Side-chain swaps in an antibody Fv against Arabidopsis SWAP1

The target was SUPPRESSOR-OF-WHITE-APRICOT/SURP RNA-binding domain containing protein 1 (SWAP1) of Arabidopsis thaliana, represented by this sequence: LPADVAMELNGVLGNLNGTKESIKSAKIWFMQRSPFAPALAEALRDRVFAMDDSDRQMHIVYLANDILFDSLQRRTNLHEFDNEALAFRPILGSMLGRIYHFPQNKEENQSRLEKILQFWASKEVFDQDTISSLEKEMKSGP

The starting binder was this antibody Fv: VH: QVQLQESGPGLVKPSQTLSLTCTVSGYSFTDYWIHWVRQAPGQGLEWMGSINPSGGSTSYNQKFKDRLTISKDTSKNQVVLTMTNMDPVDTATYYCARDLYFGEYYFDYWGHGTLVTVSS VL: DIVMTQTPLSLPVTPGEPASISCRASQSVSSYLAWYQQKPGQAPRLLIYDASNRATGIPPRFSGSGYGTDFTLTINNIESEDAAYYFCQQYDNWPYTFGEGTKVEIK

In silico complex, binder last:
């Protein structure tokens, strides 16, 4: 990940405050850097692991969700995941697992994460096998 | 069964502060953003602002930012709208509505609304 | 702010016939558009989301279409209970904005 993109990402994540406006702004920035999506997705996962505040961790999950929906709207091949879905797939299990087992707001966040996975299944962001795998990874822990 | 219910005074004098409460039931309070939308008599709907009930983060329509506060009381499943310096042009029916906490930005359930008249 | 313009503002209809309501956005909102029905003295009811998807429990006589700036709500086989106000709403950008509404009346 280029140093200037990494520095911009730090600024973007510093501005996340749990409002839909801040999440949409961050998503727009991310989508403008679609060629870096795999590295950016890994950086988001790493940031969730470094955070000691589950509210801020959840903001990154909501950012990931917003990115996945934007990319779903742009998906041109009905039989393949789009670029951003492919970028997030390998890191989502551990990212969600970190929050699922985090002691702050544990029960509330566990419920939210389970609902987010069902939401992704219902909207076909990922197929059922992928959702089942993500849920297993999430519940097993990081 | 999902329910949202607005409550508060029906009459407020000019320059006074309005306080309205949205009480929700039939679902987990923290799963849905709560929005306030108003409708002046004979006019269209106007989005005022919203609150994330999990962390309490708020978003406001810029037109109201100087006099609008939205807050929550999780123990009571309530969201409170407070708007200062009321004026007769603020006479409207005020609705609360929910949108899914993630990924959806439209309102699947609304309250029945409460009419607020601003008059001396 | 994105301005949502509805036409017509009043729409007299005959039961059994189709009716259409247009909603135009001042800039592209992609597919981020919802339609609501509001009967007198009642809360608004979600009909259509993402421009064309019917909400749970909405009869198939309601359909939505459009993308970008021009959207249409179509009600086939109008029934007397369809007399109501209908509003579009964009959710592509803040603030959320609504059309002025269309009053559908049985003539």
């Amino acid at each position: 990940l280029p140093a200037d993109v990494a520095m911009e990402l730090n600024g973007v994540l510093g501005n996340l405050n749990g409002t839909k406006e801040s999440i949409k702004s961050a998503k727009i920035w991310f989508m403008q850097r679609s060629p870096f999506a795999p590295a950016l997705a890994e950086a988001l996962r790493d940031r969730v692991f470094a955070m000691d505040d589950s509210d801020r961790q959840m903001h990154i999950v909501y950012l990931a969700n917003d990115i996945l929906f934007d990319s779903l709207q742009r998906r041109t091949n009905l039989h393949e995941f789009d670029n951003e879905a492919l970028a997030f797939r390998p890191i989502l299990g551990s990212m969600l697992g970190r929050i699922y087992h985090f002691p702050q707001n544990k029960e509330e966040n566990q419920s939210r994460l389970e609902k987010i996975l069902q939401f992704w299944a219902s909207k076909e962001v990922f197929d059922q096998d992928t959702i089942s795998s993500l849920e297993k990874e999430m519940k097993s822990g990081p | 069964q999902v329910q949202l219910q607005e409550s508060g005074p029906g009459l407020v004098k000019p320059s006074q502060t309005l306080s309205l409460t949205c009480t929700v039931s039939g679902y987990s309070f923290t799963d849905y953003w709560i929005h306030w939308v108003r409708q002046a008599p004979g006019q269209g709907l106007e989005w005022m602002g919203s609150i994330n009930p999990s962390g309490g983060s708020t978003s406001y329509n810029q037109k109201f930012k100087d006099r609008l506060t939205i807050s929550k009381d999780t123990s009571k499943n309530q969201v409170v709208l407070t708007m200062t310096n009321m004026d007769p042009v603020d006479t409207a029916t005020y609705y609360c509505a929910r949108d899914l906490y993630f990924g959806e930005y439209y309102f699947d359930y609304w309250g029945h609304g409460t009419l607020v008249t601003v008059s001396s | 702010d994105i301005v949502m313009t509805q036409t017509p503002l009043s729409l007299p209809v005959t039961p059994g016939e189709p009716a259409s309501i247009s909603c135009r956005a001042s800039q592209s909102v992609s597919s981020y558009l919802a339609w609501y029905q509001q009967k007198p003295g009642q809360a608004p009811r979600l009909l259509i989301y993402d421009a064309s998807n019917r909400a749970t429990g909405i009869p198939p006589r309601f359909s939505g279409s459009g993308y970008g700036t021009d959207f249409t709500l179509t009600i086939n086989n109008i029934e007397s209970e369809d007399a109501a106000y209908y509003f579009c709403q964009q959710y592509d950008n803040w603030p959320y904005t609504f059309g002025e509404g269309t009053k559908v009346e049985i003539k």

The site was mostly helical. On one side, the target's Asn17–Gly18–Thr19 loop led into Lys20, Glu21 and Lys24. Tyr62, Phe69, Ile116 and Phe119 offered hydrophobic surface, bordered by acids such as Asp55, Asp66 and Glu108 and by the basic Arg112, Lys115 and Lys123.

Binder residues are labelled VH or VL and numbered sequentially along each chain; unlabelled residues belong to the target. Each mutant was compared with its parent, the best design up to that point. All structures and outcomes came from comparing computed models, and none was measured.

1. Swapping VH Phe102 to Leu and VH Glu104 to Trp gave a poorer predicted binder. In the parent, the phenylalanine lay against Tyr62, Lys115, Ile116 and Phe119, while the glutamate paired with Lys123, touched Phe119 and hydrogen-bonded to Lys20 through its backbone. Neither new CDR-H3 residue could be placed reliably, so lost aromatic packing and charge pairing were only possible causes. The starting design was kept.

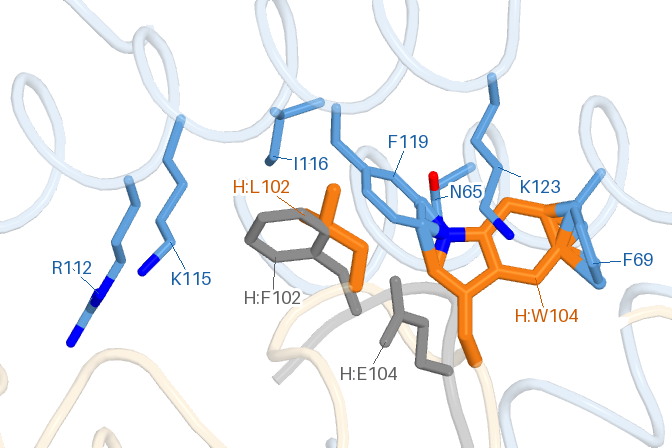
VH Phe102 to Leu and VH Glu104 to Trp, with old side chains gray, new ones orange, and target residues including Ile116, Phe119 and Lys123 blue. Each close-up shows one of several predicted models, with close polar atoms joined by dashes; the discussion ignores those that don't recur across predictions.

2. With VH Trp33 to Tyr and VL Tyr91 to Arg, the ranking stayed about level. In CDR-H1, the tyrosine preserved the tryptophan's packing against Thr19 and Lys20 and added hydrogen bonds to the target backbone at Gly18 and Lys20. Neither residue at VL 91 made steady contact. Losses in CDR-H3, including VH Leu100 against Phe119, may have offset the gain. The parent was unchanged.

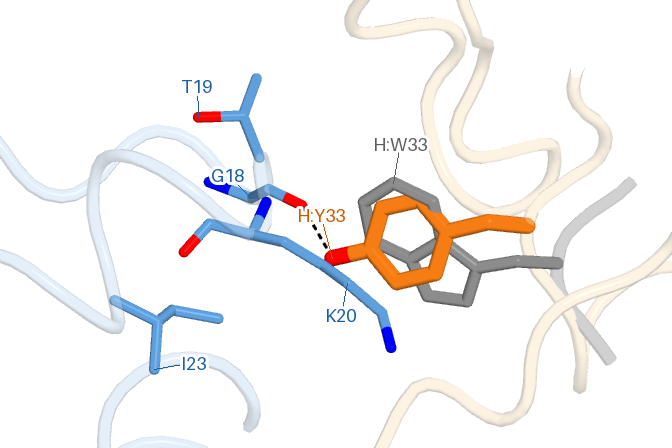
VH Trp33 to Tyr beside target Gly18, Thr19 and Lys20.

3. VH Trp33 to Tyr, paired with VH Asp99 to Glu, was favored by the calculation. The tyrosine gave up packing on Thr19 but stayed against Lys20 and bonded to the Gly18 backbone. The longer acid in CDR-H3 kept the salt bridge to Lys20 and also lay along that lysine. Elsewhere, VH Asp31 gained a salt bridge to Arg112, and VH Glu104 lost its bridge to Lys123. A closer fit around Gly18 and Lys20 plausibly helped, though neither swap was isolated. Both were carried forward.

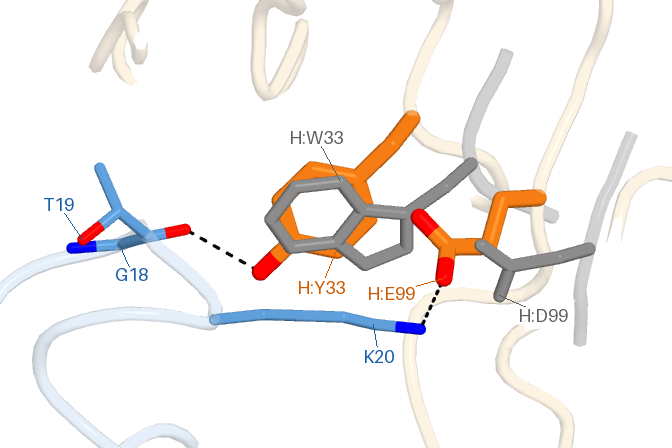
VH Trp33 to Tyr and VH Asp99 to Glu, with target Gly18, Thr19 and Lys20.

4. The mutant carrying VH Glu99 to Asp and VH Tyr106 to Pro probably ranked worse. The shorter acid still paired with Lys20 but no longer packed against it. VH 106 had no steady contact in either form, yet VH Glu104 came away from Phe119 and VH Tyr105 from Lys20. Proline restricts the backbone and may have reshaped CDR-H3. Neither swap was kept.

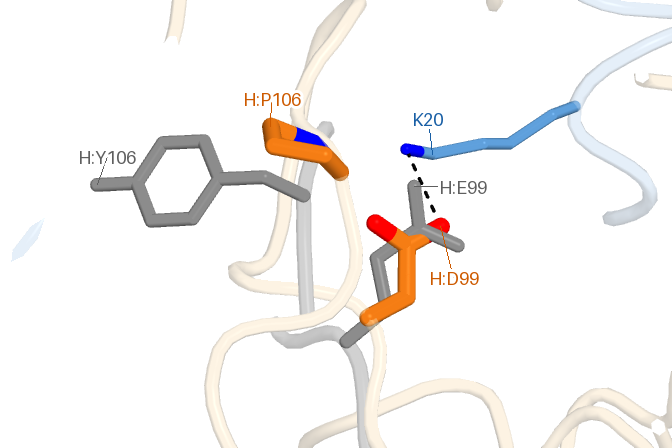
VH Glu99 to Asp and VH Tyr106 to Pro, with target Lys20.

5. Combining VH Glu99 to Asp with VL Trp94 to Leu made little predicted difference. Both positions stopped packing on Lys20, although the acid held its salt bridge and the leucine, in CDR-L3, still met Glu21. The contacts did not explain why these losses cost so little. The parent stayed.

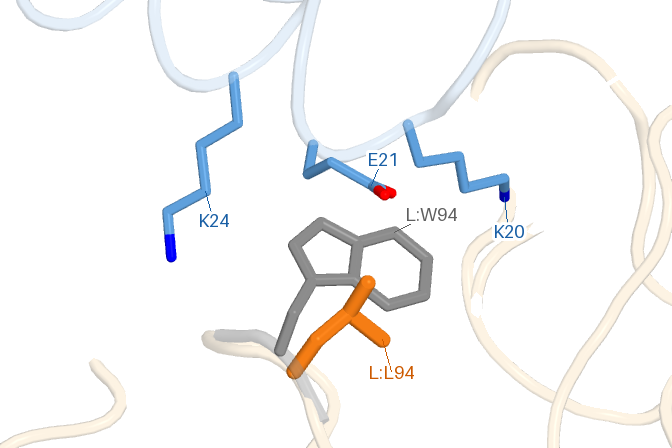
VL Trp94 to Leu near target Lys20, Glu21 and Lys24.

6. VH Ser57 to Tyr, VH Glu99 to Asp and VH Glu104 to Gln together ranked about the same as the parent. The CDR-H2 serine had only grazed the target loop, whereas tyrosine rested on Asn17, Gly18 and His59. VH 99 again kept its salt bridge but lost its packing, and VH 104 traded contact with Phe119 for a backbone hydrogen bond to Lys20. Gains and losses may have cancelled, and the mutant was set aside.

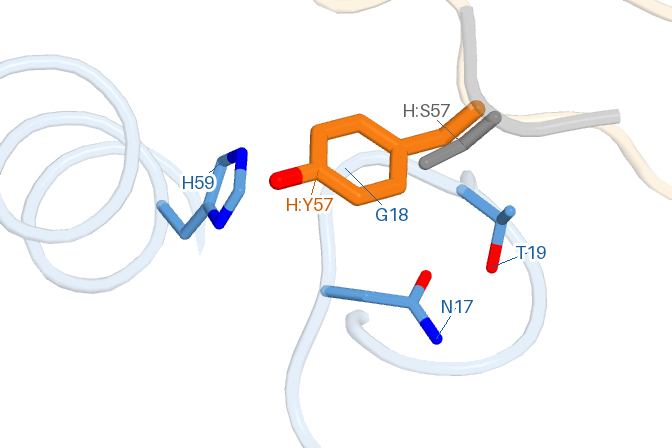
VH Ser57 to Tyr with target Asn17, Gly18, Thr19 and His59.

7. The calculation was largely indifferent to VH Ser54 to Asn with VH Gly103 to Leu. The hydrogen bond from VH 54, in CDR-H2, moved from Asp55 to Arg112. Leucine reached Tyr62, Ile116 and Phe119, where glycine had scarcely met the target. That hydrophobic gain was perhaps balanced by polar losses, including the VH Asp31 salt bridge to Arg112 and the VH Leu100 backbone bond to Lys20. The parent was retained.

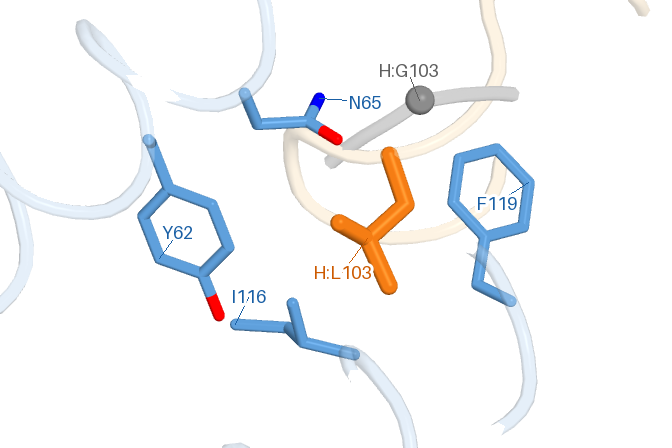
VH Gly103 to Leu among target Tyr62, Asn65, Ile116 and Phe119.

8. VH Glu99 to Asp together with VL Asn53 to Asp ranked slightly better. This time the aspartate at VH 99 kept both the packing and the salt bridge with Lys20. In CDR-L2, the asparagine had brushed Lys123, and its replacement made no steady contact. Longer-range attraction to that lysine was conceivable, but the contacts did not account for the small gain. This mutant became the parent.

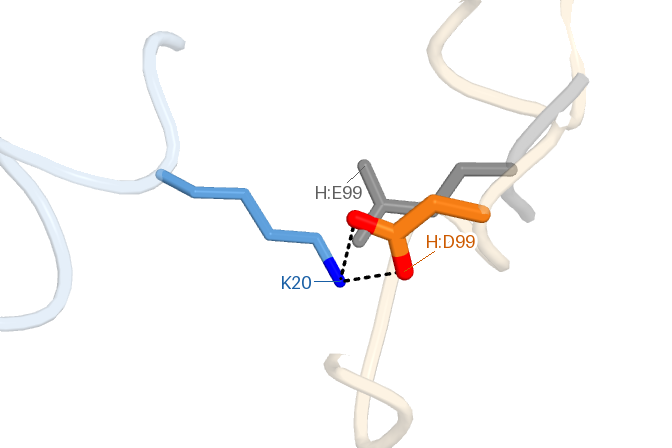
VH Glu99 to Asp beside target Lys20.

9. Swapping VH Ser54 to Arg and VL Trp94 to Phe produced a far better predicted binder. The serine had hardly reached Asp55 and Arg112. Arginine formed salt bridges with Asp55 and Glu108, lay against the latter and hydrogen-bonded to Asn109, which apparently outweighed the like charge of nearby Arg112. The phenylalanine kept the tryptophan's contacts with Lys20 and Glu21 and added Lys24. The new charge pairs offered a likely explanation, although the two swaps were not separated. Both passed to the new parent, in whose model VL Asp53 paired with Lys123.

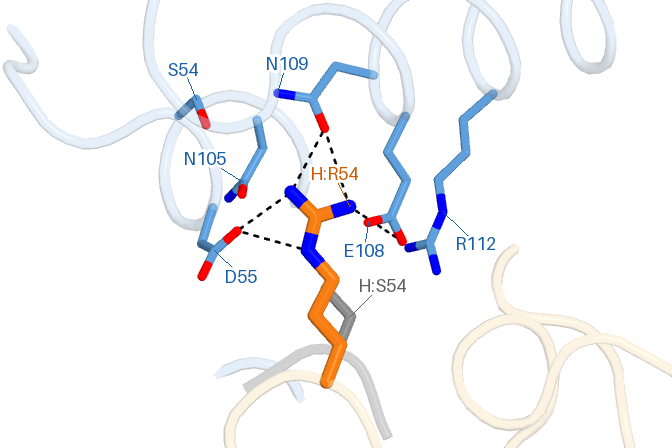
VH Ser54 to Arg with target Asp55, Glu108, Asn109 and Arg112.

10. The combination of VH Asn52 to His, VH Ser57 to Gln and VL Asp53 to Asn was strongly disfavored. Histidine kept the asparagine's bond to the Gly18 backbone and also pressed against that residue. Glutamine retained the serine's bond to Asn17 but exchanged the one to Gly18 for packing on Thr19. The VL swap removed the Lys123 salt bridge. Crowding of CDR-H2 against the target loop, the lost charge, or both could have been responsible. All three were discarded.

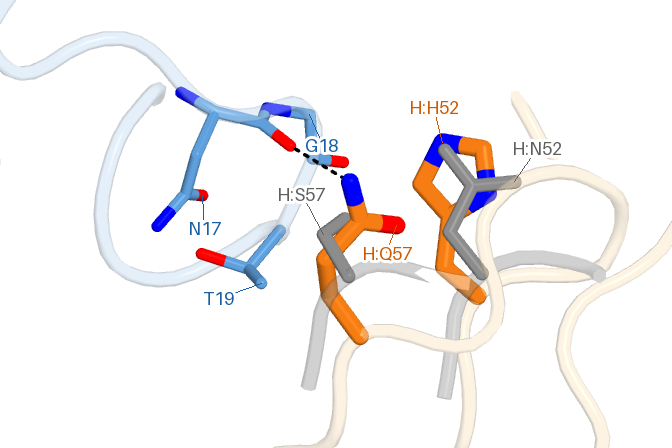
VH Ser57 to Gln and VH Asn52 to His beside target Asn17, Gly18 and Thr19.

11. A mutant with VH Ser57 to Asp, VH Tyr101 to Trp and VL Asp53 to Asn came out roughly even. The new aspartate lay against Asn17 and Gly18 but bonded only to Gly18. In CDR-H3, tryptophan lost the tyrosine's bond to the Arg112 backbone while extending its packing from Tyr62 and Arg112 to Lys115 and Ile116. Broader packing may have compensated for the Lys123 salt bridge, which was again lost. The parent stood.

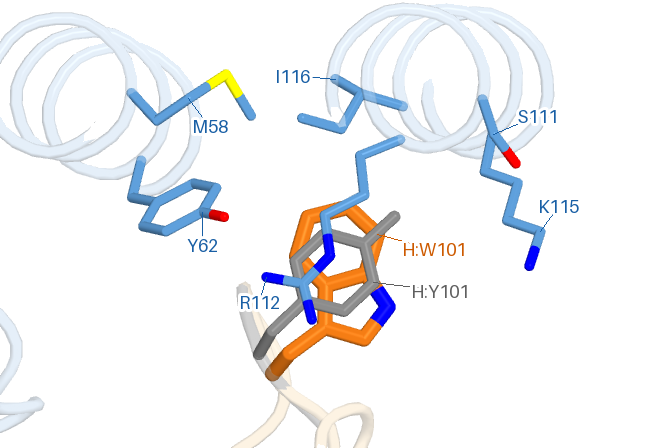
VH Tyr101 to Trp with target Tyr62, Arg112, Lys115 and Ile116.

12. VH Asn52 to Gln, VH Ser57 to Gln and VH Tyr101 to Phe were jointly expected neither to help nor to hurt. Both CDR-H2 positions lost their bonds to Gly18, though VH Gln57 still bonded to Asn17 and rested on it and Thr19. Phenylalanine, like tryptophan, traded the Arg112 backbone bond for contact with Lys115 and Ile116. VH Gln57 and VL Asn53 had now each been tolerated in other company, which cast suspicion in mutant 10 on VH His52 or on the combination. Nothing was carried forward.

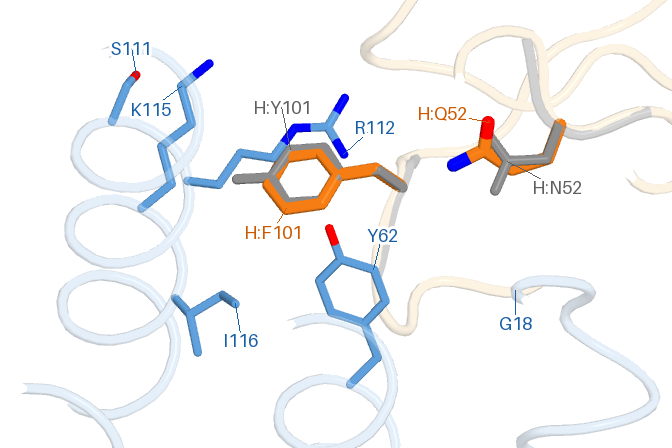
VH Tyr101 to Phe and VH Asn52 to Gln, with target Gly18, Tyr62, Arg112 and Ile116.

13. The single swap VL Tyr32 to Ile ranked far worse. This CDR-L1 tyrosine had laid its ring against Phe69 and hydrogen-bonded to Asp70. Isoleucine, shorter and without a hydroxyl, made no steady contact. The VH Arg54 salt bridge to Glu108 and the packing of VH Phe102 on Tyr62 also vanished, suggesting that the tyrosine helped to seat the whole Fv. It was therefore retained.

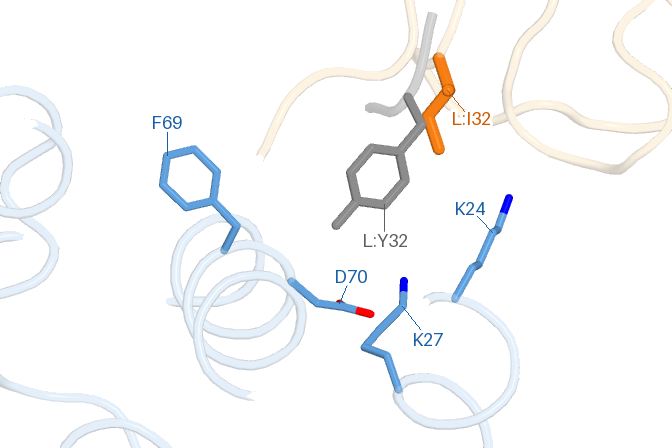
VL Tyr32 to Ile near target Lys24, Lys27, Phe69 and Asp70.

14. VH Arg54 to Ser, VL Asp53 to Asn and VL Phe94 to Tyr made a much poorer predicted binder. The arginine's network with Asp55, Glu108 and Asn109 shrank to a hydrogen bond with Asp55, and the Lys123 salt bridge disappeared. Tyrosine at VL 94 met Glu21 but no longer Lys20 or Lys24. The result agreed with mutant 9, though again it could not be assigned to one position. The parent was kept.

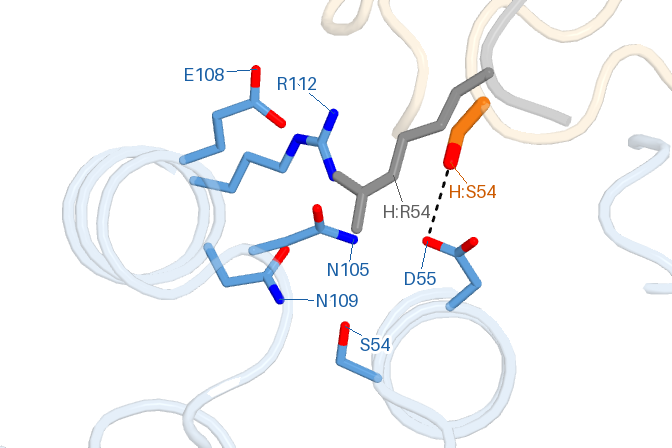
VH Arg54 to Ser with target Asp55, Glu108, Asn109 and Arg112.

15. VH Tyr101 to Phe with VH Glu104 to Gln ranked better. Phenylalanine gave up the Arg112 backbone bond, stayed against Tyr62 and Arg112, and reached Lys115 and Ile116. Glutamine made the same backbone bond to Lys20 as glutamate had, and VH Asp31 gained a salt bridge to Lys115. A ring without a hydroxyl may have suited Ile116 and the hydrocarbon stems of the basic residues. However, each swap had earlier appeared in a neutral mutant, so the benefit seemed to depend on context. Both were adopted.

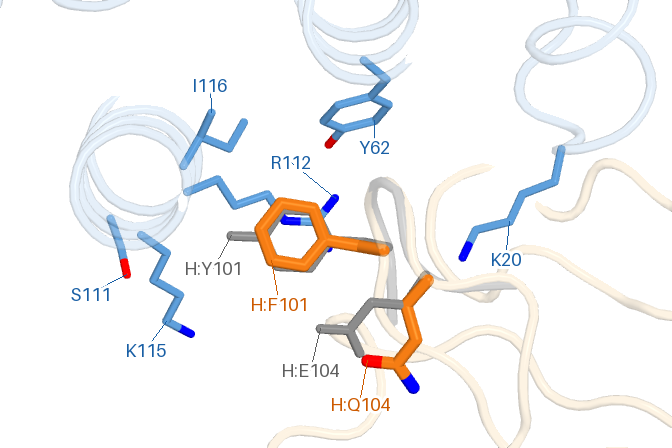
VH Tyr101 to Phe and VH Glu104 to Gln, with target Lys20, Tyr62, Arg112, Lys115 and Ile116.

16. Together, VH Phe102 to Asp, VH Gly103 to Gln and VH Tyr105 to Gln were expected to hurt greatly. Aspartate paired with Arg112 and bonded to Tyr62 but abandoned the ring's contacts with Asn65, Ile116 and Phe119. VH Gln103 reached Asn65, Asp66 and Phe69, while the glycine's backbone bond to Lys20 passed to VH 102. VH Gln105 still touched Lys20 but lost the tyrosine's hold on Lys24 and Asp66. The new polar contacts apparently could not replace the aromatic packing, and the mutant was rejected.

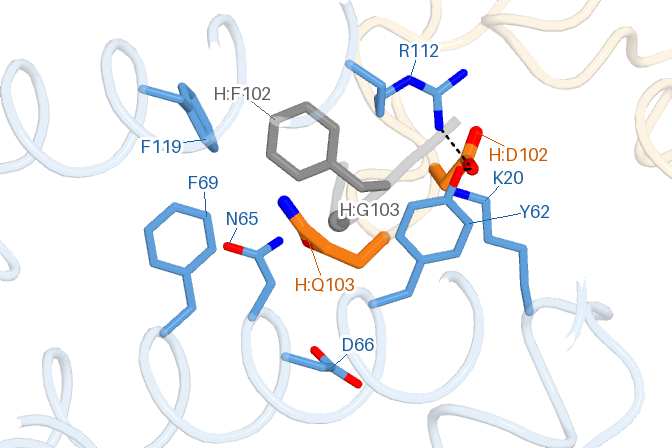
VH Phe102 to Asp and VH Gly103 to Gln among target Tyr62, Asn65, Asp66, Phe69 and Arg112.

The best design overall was mutant 15, a far better predicted binder than the start, with a confidently modelled interface. It carried VH Trp33 to Tyr, VH Ser54 to Arg, VH Tyr101 to Phe, VH Glu104 to Gln, VL Asn53 to Asp and VL Trp94 to Phe.

Its sequence was: VH: QVQLQESGPGLVKPSQTLSLTCTVSGYSFTDYYIHWVRQAPGQGLEWMGSINPRGGSTSYNQKFKDRLTISKDTSKNQVVLTMTNMDPVDTATYYCARDLFFGQYYFDYWGHGTLVTVSS VL: DIVMTQTPLSLPVTPGEPASISCRASQSVSSYLAWYQQKPGQAPRLLIYDASDRATGIPPRFSGSGYGTDFTLTINNIESEDAAYYFCQQYDNFPYTFGEGTKVEIK

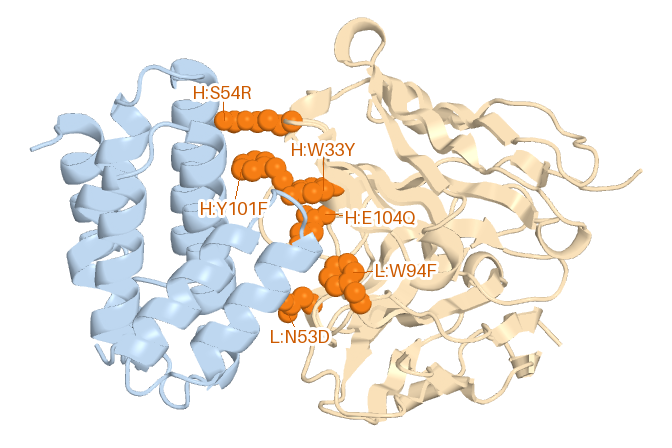
The final complex, with the target pale blue, the binder pale orange and side chains that differ from the start as orange spheres.

Against this target, the predictions favored an aromatic core. Phenylalanines at VH 101 and VH 102 together covered Tyr62, Ile116 and Phe119, while tyrosines at VL 32 and VH 105 combined packing with hydrogen bonds to Asp70 and Asp66, respectively. Only VL Tyr32 was tested alone. Around Lys20, the favored arrangement was an acid at VH 99, with no clear preference for its length, backbone hydrogen bonds from CDR-H3, and the rings of VH Tyr33 and VL Phe94.

At the edges, the predictions favored complementary charge: arginine at VH 54 for Asp55 and Glu108, aspartate at VH 31 for Arg112 and Lys115 and, less certainly, aspartate at VL 53 for Lys123. VH 104 did not need a charge. Small polar residues at VH 52 and VH 57 suited the target loop's backbone, although some larger ones were tolerated. The changes to avoid were isoleucine at VL 32 and, judging from combined swaps, non-aromatic residues at VH 102 or VH 105, a return to serine at VH 54, histidine at VH 52 and probably proline at VH 106.